# Reading the interface between a nanobody and a Pseudomonas DUF2218 protein

The target, a DUF2218 domain-containing protein from Pseudomonas: MPESRATVSTEHAVRCVTRLCRHWSHKFQVSFDESRGEIFFDPARCVLTVIEGGLQVLIEAPDEATLDQLEPVVADHLQRMVADEALQISWQR

The starting binder, a 119-residue nanobody: QVQLVESGGGMVQPGGSLRLSCAASGFTFSESYLSWVRRAPGKGPEWVSYIGSGNKFKLYADSVKGRFTISRDNAKNTLYLQMNSLKPEDTALYYCARIDMENGVRDYWGQGTQVTVSS

Predicted starting complex, target first:
Amino acid sequence: MPESRATVSTEHAVRCVTRLCRHWSHKFQVSFDESRGEIFFDPARCVLTVIEGGLQVLIEAPDEATLDQLEPVVADHLQRMVADEALQISWQR
Amino acid sequence: QVQLVESGGGMVQPGGSLRLSCAASGFTFSESYLSWVRRAPGKGPEWVSYIGSGNKFKLYADSVKGRFTISRDNAKNTLYLQMNSLKPEDTALYYCARIDMENGVRDYWGQGTQVTVSS
Repeated sequence: MPESRATVSTEHAVRCVTRLCRHWSHKFQVSFDESRGEIFFDPARCVLTVIEGGLQVLIEAPDEATLDQLEPVVADHLQRMVADEALQISWQR
Repeated sequence: QVQLVESGGGMVQPGGSLRLSCAASGFTFSESYLSWVRRAPGKGPEWVSYIGSGNKFKLYADSVKGRFTISRDNAKNTLYLQMNSLKPEDTALYYCARIDMENGVRDYWGQGTQVTVSS
């Protein structure tokens, strides 16, 4: 499956993972803890992993068009999880 | 029934400007995630720009940054794309797209409006 990845620097990585996963748990199948979250969008999925200094984000999707649509949506939602911190999110495929 | 109707396309010379509109109905516009996507002759779809539901988060493809501006008017259920400094490579059919996250990832597209940039 096509994949897209970003490494995001933030002081609030745990907050991003937990808030985003709680937000989407009302709509999707989600599994998460303070270090990792997995969101199943069916047939796409998003994995967030806390790392030193931030988090890594993985999007897996059935095609490039779905990645194109999901990248900005995930970036938008990550930015919403942190107040007054501008995230820099650069996707790599 | 979700409907997206694009308008404002046309022929323009290089360096010119156009403003595209997308009239929307059949969903809660103010809570939606919206994109412009274009399809040039002989090519697949190319994402152009995105605007979130809160009207502050905007993203642009590198090829249009600094020239195009996405905006929305939630009172009029209308999405806009202001296109300045147009180039021949901007020639394409431009689509308004809605990204629905309620029932899996689904997108909805309008019929498109043609933009032609030529001398």

The site on the target was mostly helical. Its main stretch, from Ala65 to Arg80, mixed nonpolar residues (Leu70, Pro72, Val73) with polar ones (Gln69, Asp76, His77). Nearby lay Lys27, Phe28 and a strand-and-loop segment from Phe41 to Ala44.

In the starting nanobody, Tyr33 of CDR1 hydrogen-bonded to target His77. CDR2 set Tyr50, Ser53, Phe57 and Leu59 along the target from Pro72 to Arg80, while CDR3 placed Ile99, Met101 and Val105 against a largely hydrophobic patch. Residues are numbered sequentially along each chain, not by an antibody scheme. All structures and binding outcomes here were computed, and none was measured.

## 1. Y50I and F57R

With Y50I and F57R, predicted affinity was far lower than for the starting design, which remained the parent (the best design so far). Binder Tyr50 had rested against target Pro72, Val73 and Asp76 and hydrogen-bonded to Asp76, while binder Phe57 had covered target Ala75, Asp76 and Gln79. The variant could not be placed reliably on the target. Losing both rings probably stripped away much of the CDR2 packing, though their shares could not be separated.

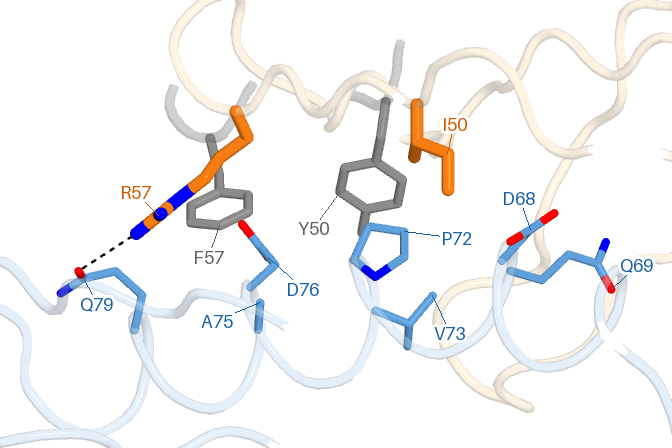
Y50I and F57R near target Pro72, Val73, Asp76 and Gln79, with old side chains in gray, new ones in orange and target residues in blue. Here and below, any dashes link polar atoms that lie close in one sampled model; the text goes by what most predictions agree on, which may be fewer bonds.

## 2. Y50L and I99N

Pairing Y50L with I99N was predicted to weaken binding greatly, and no dependable pose emerged. Leucine is hydrophobic but cannot replace the hydrogen bond from binder Tyr50 to target Asp76. Asparagine put a polar amide where binder Ile99 had packed against target Gln69 and Val73. Either edit could have been responsible.

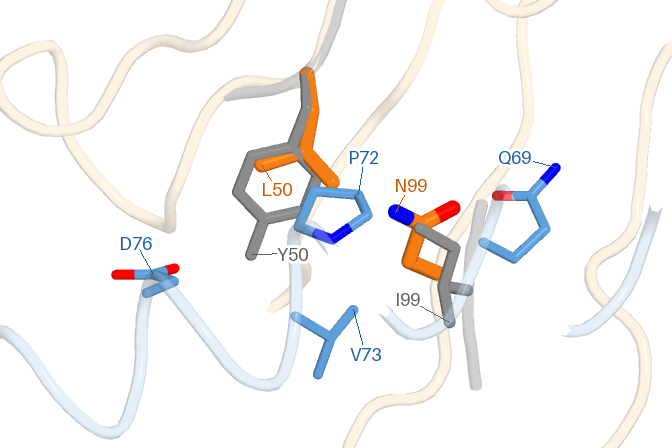
Y50L and I99N, laid onto the parent's pose, beside target Gln69, Pro72, Val73 and Asp76.

## 3. F57D and I99P

The edits F57D and I99P were expected to reduce affinity sharply. The binding geometry was uncertain, leaving only the old contacts as a guide. Aspartate at binder position 57 would bring a negative charge close to target Asp76. Proline at 99 would constrain the CDR3 backbone and might lose isoleucine's contact with target Gln69 and Val73.

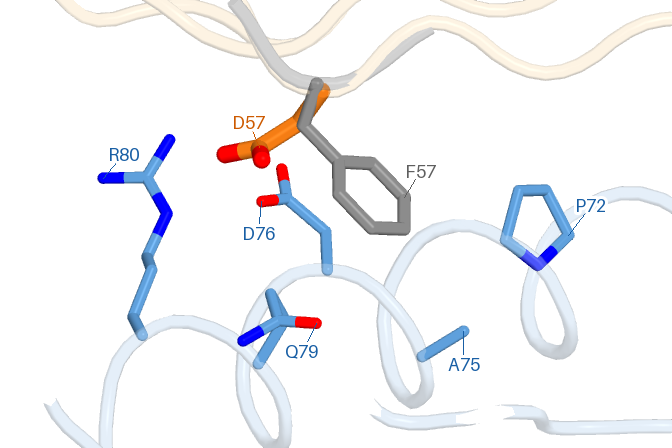
F57D, overlaid on the parent's pose, with target Ala75, Asp76, Gln79 and Arg80.

## 4. Y50N and I99R

The variant carrying Y50N and I99R had much lower predicted affinity and no trustworthy pose. Asparagine was probably too short to span target Pro72, Val73 and Asp76 as tyrosine had. Arginine would place a long, charged chain near nonpolar target Val73, where shedding its surrounding water could be costly.

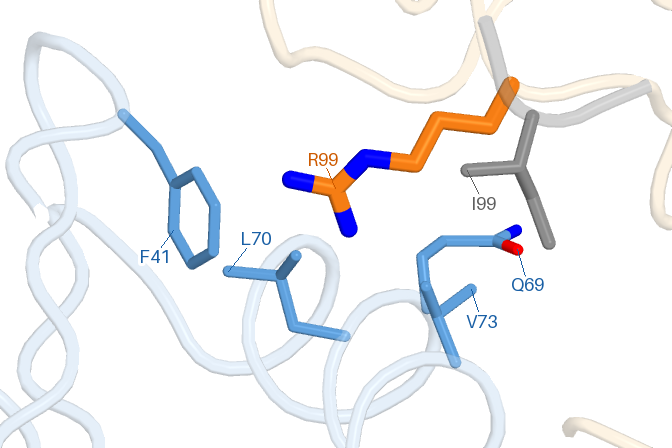
I99R, superimposed on the parent's pose, among target Phe41, Gln69, Leu70 and Val73.

## 5. M101I and V105G

Together, M101I and V105G were predicted to strengthen binding, and this variant became the parent. Binder Met101 had reached target Trp24, Phe28, Phe41, Leu70 and Val73; the shorter, branched Ile101 kept Trp24, Phe28 and Val73. Binder Gly105 gave up valine's packing against target Phe41 and Leu70 and only grazed Thr66, Gln69 and Leu70.

Elsewhere, binder Glu102 gained a salt bridge to target Lys27 and contact with Phe28, and binder Asp107 gained a hydrogen bond to target Gln69. The benefit may have come from CDR3 settling differently, but this variant could not assign it to either edit.

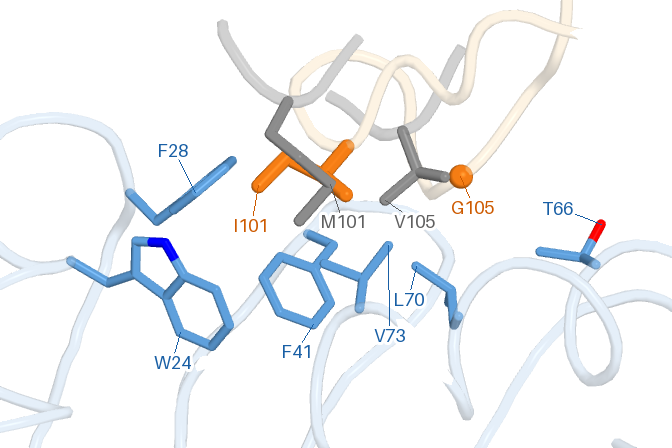
M101I and V105G with target Trp24, Phe28, Phe41, Thr66, Leu70 and Val73.

## 6. G105S

On its own, G105S made predicted affinity far lower than the new parent's. Binder Gly105 had lain lightly against target Thr66, Gln69 and Leu70, whereas the serine variant had no reliable placement. A hydroxyl may have been poorly accommodated near the hydrophobic patch, but those faint contacts did not explain so large a loss.

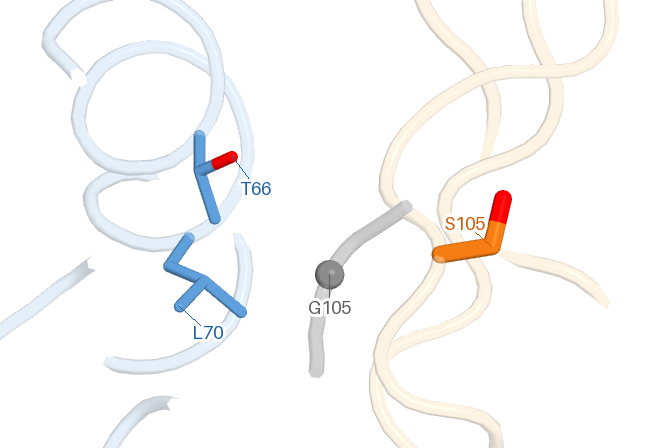
G105S, laid onto the parent's pose, next to target Thr66 and Leu70.

## 7. F57H and G104T

Combining F57H with G104T was expected to reduce affinity. Binder His57 touched target Asp76 and Arg80 but lost phenylalanine's contacts with Ala75 and Gln79. Binder Gly104 had made a backbone hydrogen bond with target Phe41; threonine bonded to the target backbone at Phe41, Asp42 and Ala44 and packed against Phe41, Ala44 and Leu70.

Binder Ile101 also picked up target Leu70, but binder Ser53 lost its hydrogen bond to target Arg80, and binder Asp107 its packing against target Gln69. A richer set of contacts at one position did not guarantee a better interface overall.

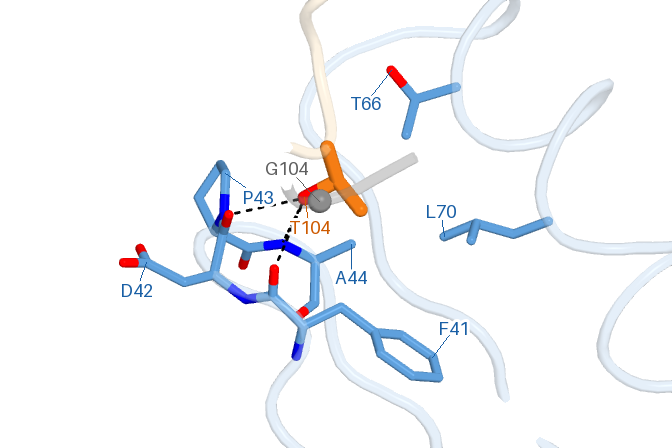
G104T beside target Phe41, Asp42, Pro43, Ala44 and Leu70.

## 8. I101V and N103L

Predicted affinity was much lower with I101V and N103L. Binder Val101 still met target Phe28 and Val73 but exchanged Trp24 for Phe41. Binder Asn103 had brushed target Phe41 and Asp42, while leucine found no lasting contact. A smaller side chain in the patch and a hydrophobic one without a partner may both have cost something, though the contact changes were modest for such a drop.

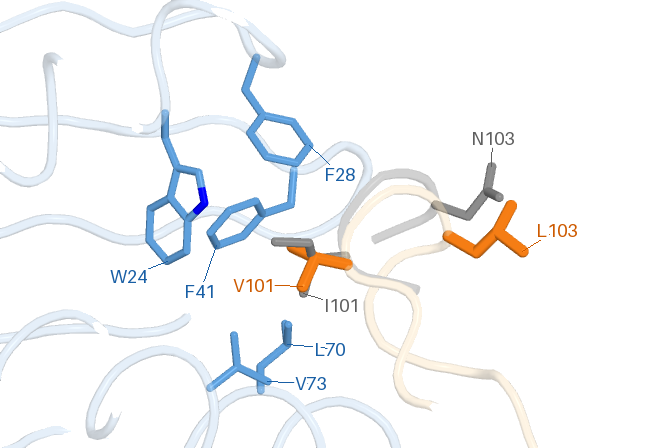
I101V and N103L with target Trp24, Phe28, Phe41, Leu70 and Val73.

## 9. G54D and D107I

The pair G54D and D107I was expected to enhance affinity greatly, and both edits passed into the parent. Binder Ile107 gave up aspartate's hydrogen bond to target Gln69 and packed against Ala65 and Gln69. Binder Asp54 came just within reach of target Arg80, where glycine had made no steady contact. Nonpolar packing at 107 and charge attraction at 54 were both plausible contributors, and neither was tested alone.

Binder Ile99 also shifted from target Val73 to Leu70, binder Ile101 gained target Phe41, and binder Ser53 lost its hydrogen bond to target Arg80.

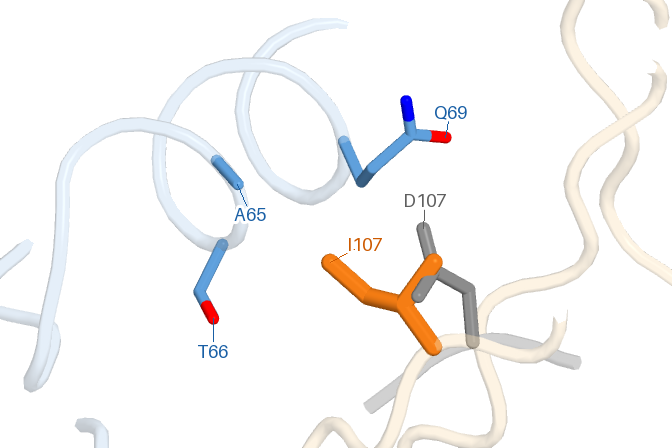
D107I against target Ala65, Thr66 and Gln69.

## 10. F57K and I107F

Introducing F57K and I107F was predicted to weaken binding severely, leaving no credible pose. Lysine removed the flat ring that had covered target Ala75, Asp76 and Gln79, and any attraction to Asp76 evidently did not rescue the variant. Phenylalanine may also have been too bulky for isoleucine's place beside target Ala65 and Gln69.

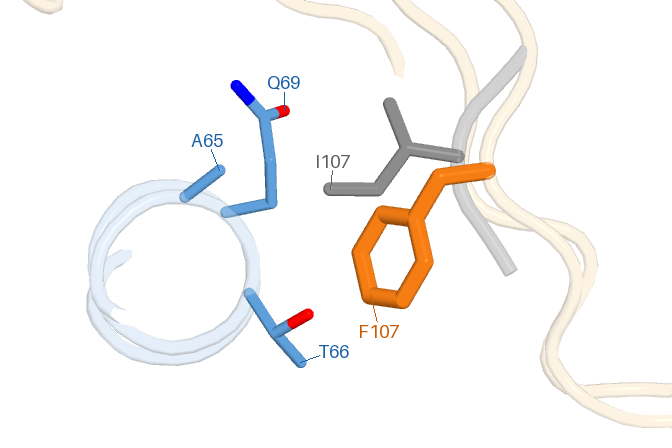
I107F, overlaid on the parent's pose, near target Ala65, Thr66 and Gln69.

## 11. Y50Q and G104I

For Y50Q with G104I, predicted affinity was far lower, and the complex could not be modelled with confidence. Glutamine can hydrogen-bond, but it lacks the ring that binder Tyr50 had laid across target Pro72 and Val73. Binder Gly104 had skimmed target Phe41, Asp42 and Pro43, so a branched side chain there might have crowded that segment or distorted CDR3.

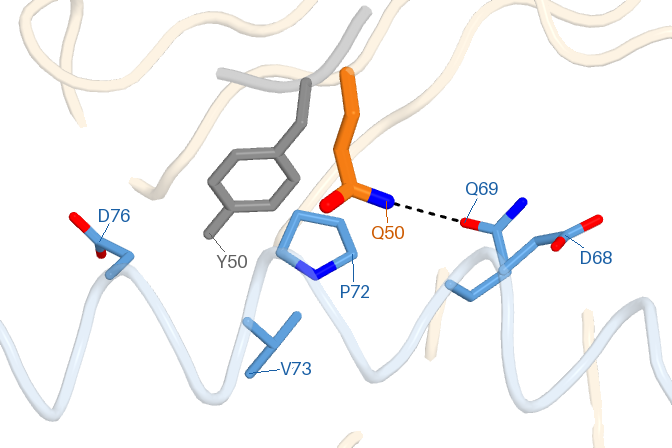
Y50Q with target Asp68, Gln69, Pro72, Val73 and Asp76.

## 12. G105V

The single edit G105V gave higher predicted affinity and was carried forward, restoring the starting residue. Binder Gly105 had only grazed target Thr66. Valine packed against target Phe41 and formed backbone-to-backbone hydrogen bonds with Phe41 and Asp42, although binder Ile101 lost target Trp24 and Val73.

Valine is nonpolar and favors an extended backbone, which may explain why it suited this position when serine, in an earlier parent, had not. The result also suggested that M101I supplied the gain in variant 5, though the backgrounds differed.

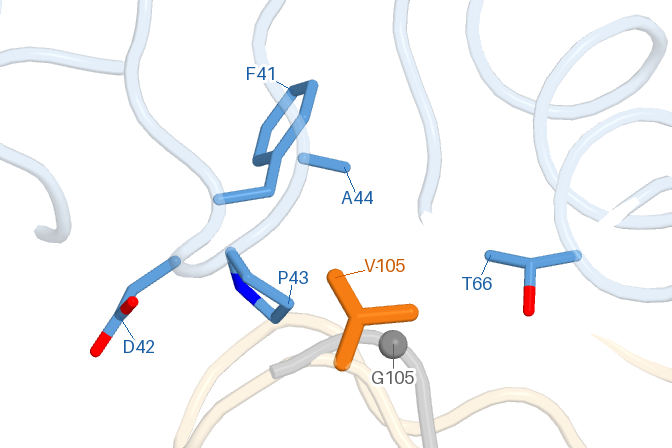
G105V alongside target Phe41, Asp42, Pro43, Ala44 and Thr66.

## 13. I99L

I99L left predicted affinity about the same, so the parent was retained. Leucine packed against target Gln69 and Leu70 just as isoleucine had, although binder Ser35 lost a hydrogen bond to target Gln69. The exact branching at position 99 seemed to matter little.

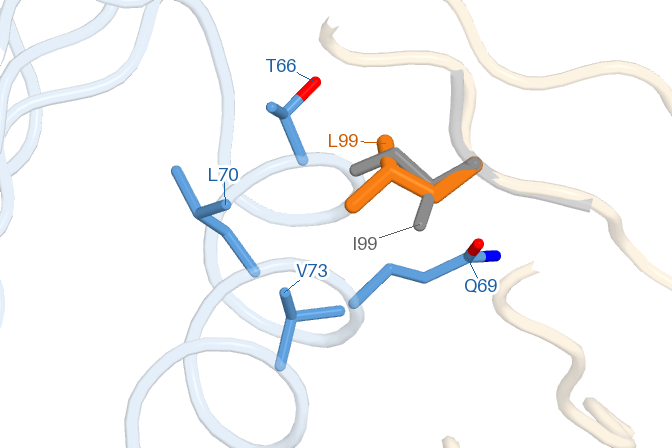
I99L among target Thr66, Gln69, Leu70 and Val73.

## 14. I99F and I101P

With I99F and I101P, expected affinity was essentially unchanged, and neither edit was kept. Binder Phe99 held target Gln69 and Leu70 and added Val73, while binder Pro101 kept target Phe28 but lost Phe41. Binder Val105 gained contact with target Pro43 and lost its backbone bond to Asp42. The larger residue at 99 may have offset the smaller one at 101.

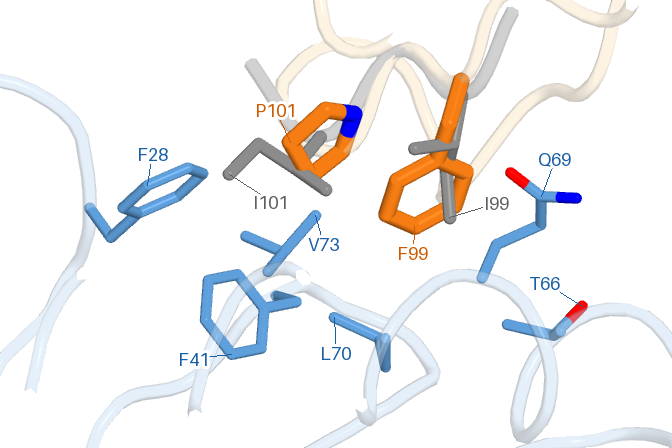
I99F and I101P with target Phe28, Phe41, Gln69, Leu70 and Val73.

## 15. S35R and G104K

The edits S35R and G104K were expected to reduce affinity by a wide margin, and the variant's placement was unresolved. Binder Ser35 had hydrogen-bonded to target Gln69, and binder Gly104 had sat at the edge of target Phe41 and Asp42. One or both positions probably lacked room for a long, positively charged side chain.

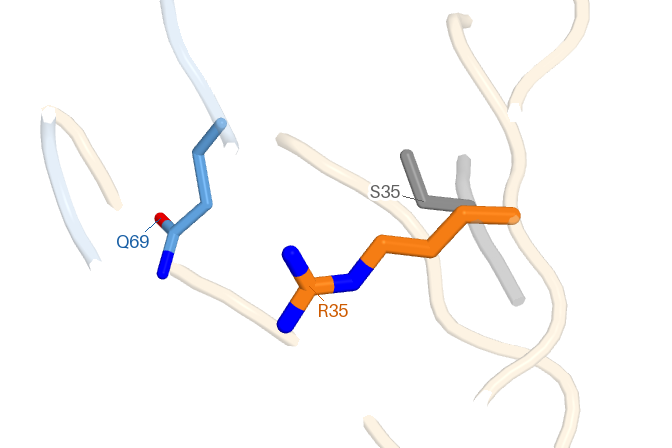
S35R beside target Gln69.

## 16. I101V

Made alone, I101V was predicted to weaken binding. Binder Ile101 had packed against target Phe28 and Phe41, whereas valine made only glancing contact with Lys27, Phe28, Leu70 and Val73. Among other shifts, binder Tyr33 lost target Val73 and binder Val105 lost its backbone bond to target Asp42, while binder Ser53 regained its bond to target Arg80. Valine probably underfilled the patch, consistent with variant 8, and had no larger neighbor at 99 to compensate, as proline may have had in variant 14.

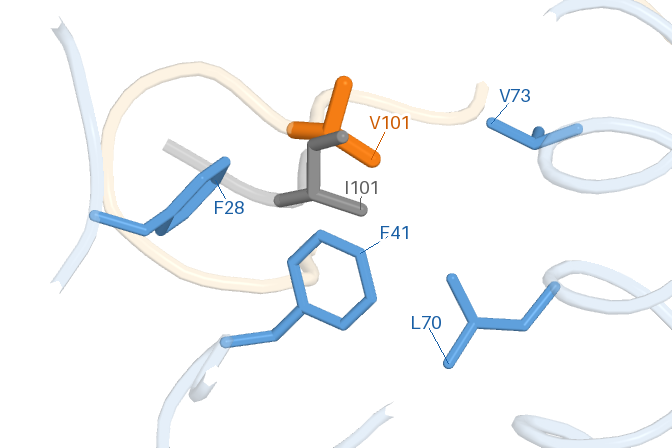
I101V facing target Phe28, Phe41, Leu70 and Val73.

## 17. Y33T and S35D

Predicted affinity was lower with Y33T and S35D, and the parent stood. Binder Tyr33 had packed against target Val73 and His77 and hydrogen-bonded to His77; threonine scarcely reached Val73 and Asp76. Binder Asp35 touched target Gln69 without serine's hydrogen bond. Either loss could have outweighed the new contact between binder Val105 and target Pro43.

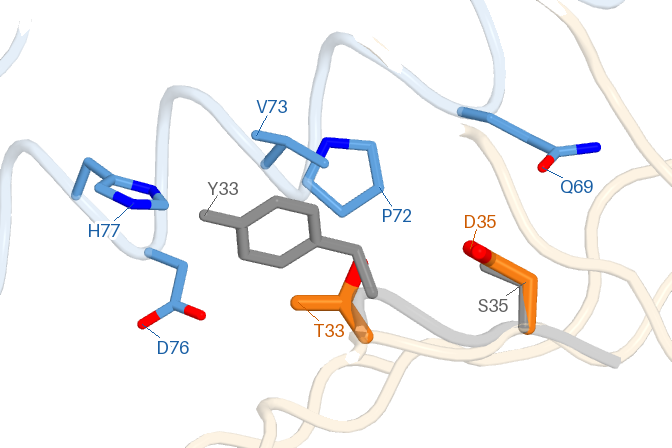
Y33T and S35D with target Gln69, Val73, Asp76 and His77.

## The final design and what the target favors

The best design overall was variant 12: QVQLVESGGGMVQPGGSLRLSCAASGFTFSESYLSWVRRAPGKGPEWVSYIGSDNKFKLYADSVKGRFTISRDNAKNTLYLQMNSLKPEDTALYYCARIDIENGVRIYWGQGTQVTVSS

It differed from the start by G54D, M101I and D107I. Its predicted affinity was far higher, and its interface was modelled with confidence.

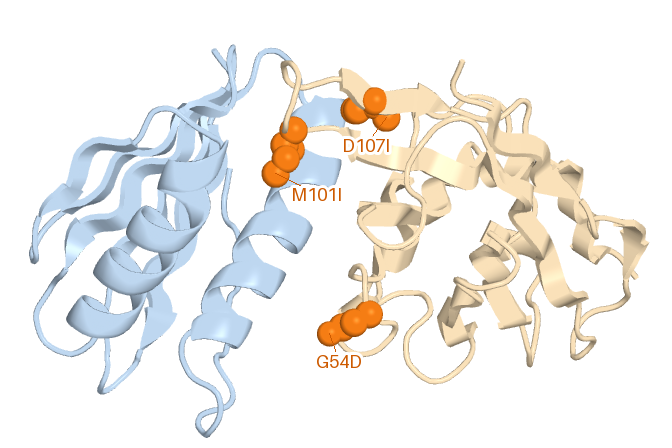
The whole final complex, with the target in pale blue, the binder in pale orange and the side chains changed by G54D, M101I and D107I as orange spheres.

Along the target's helical face, the predictions favored aromatic binder residues: Tyr33 against Val73 and His77, Tyr50 across Pro72, Val73 and Asp76, and Phe57 over Ala75, Asp76 and Gln79. Binder Trp47 and Leu59 added packing at target Pro72, and the binder's small Ser35 hydrogen-bonded to target Gln69.

In CDR3, they favored nonpolar side chains: Ile101 against target Phe28 and Phe41, Val105 along the target backbone at Phe41 and Asp42, and Ile107 against target Ala65, Thr66 and Gln69. Binder position 99 accepted isoleucine or leucine, or phenylalanine alongside Pro101. Acidic binder residues sat near opposite charges, Glu102 with target Lys27 and, more loosely, Asp54 near target Arg80, although the effects of Asp54 and Ile107 were never separated.

The predictions argued directly against valine at binder position 101 and serine at 105. On the less specific evidence of paired edits, they also favored keeping the rings at 33, 50 and 57, and avoiding polar residues or proline at 99, charges at 35, and replacements for Gly104.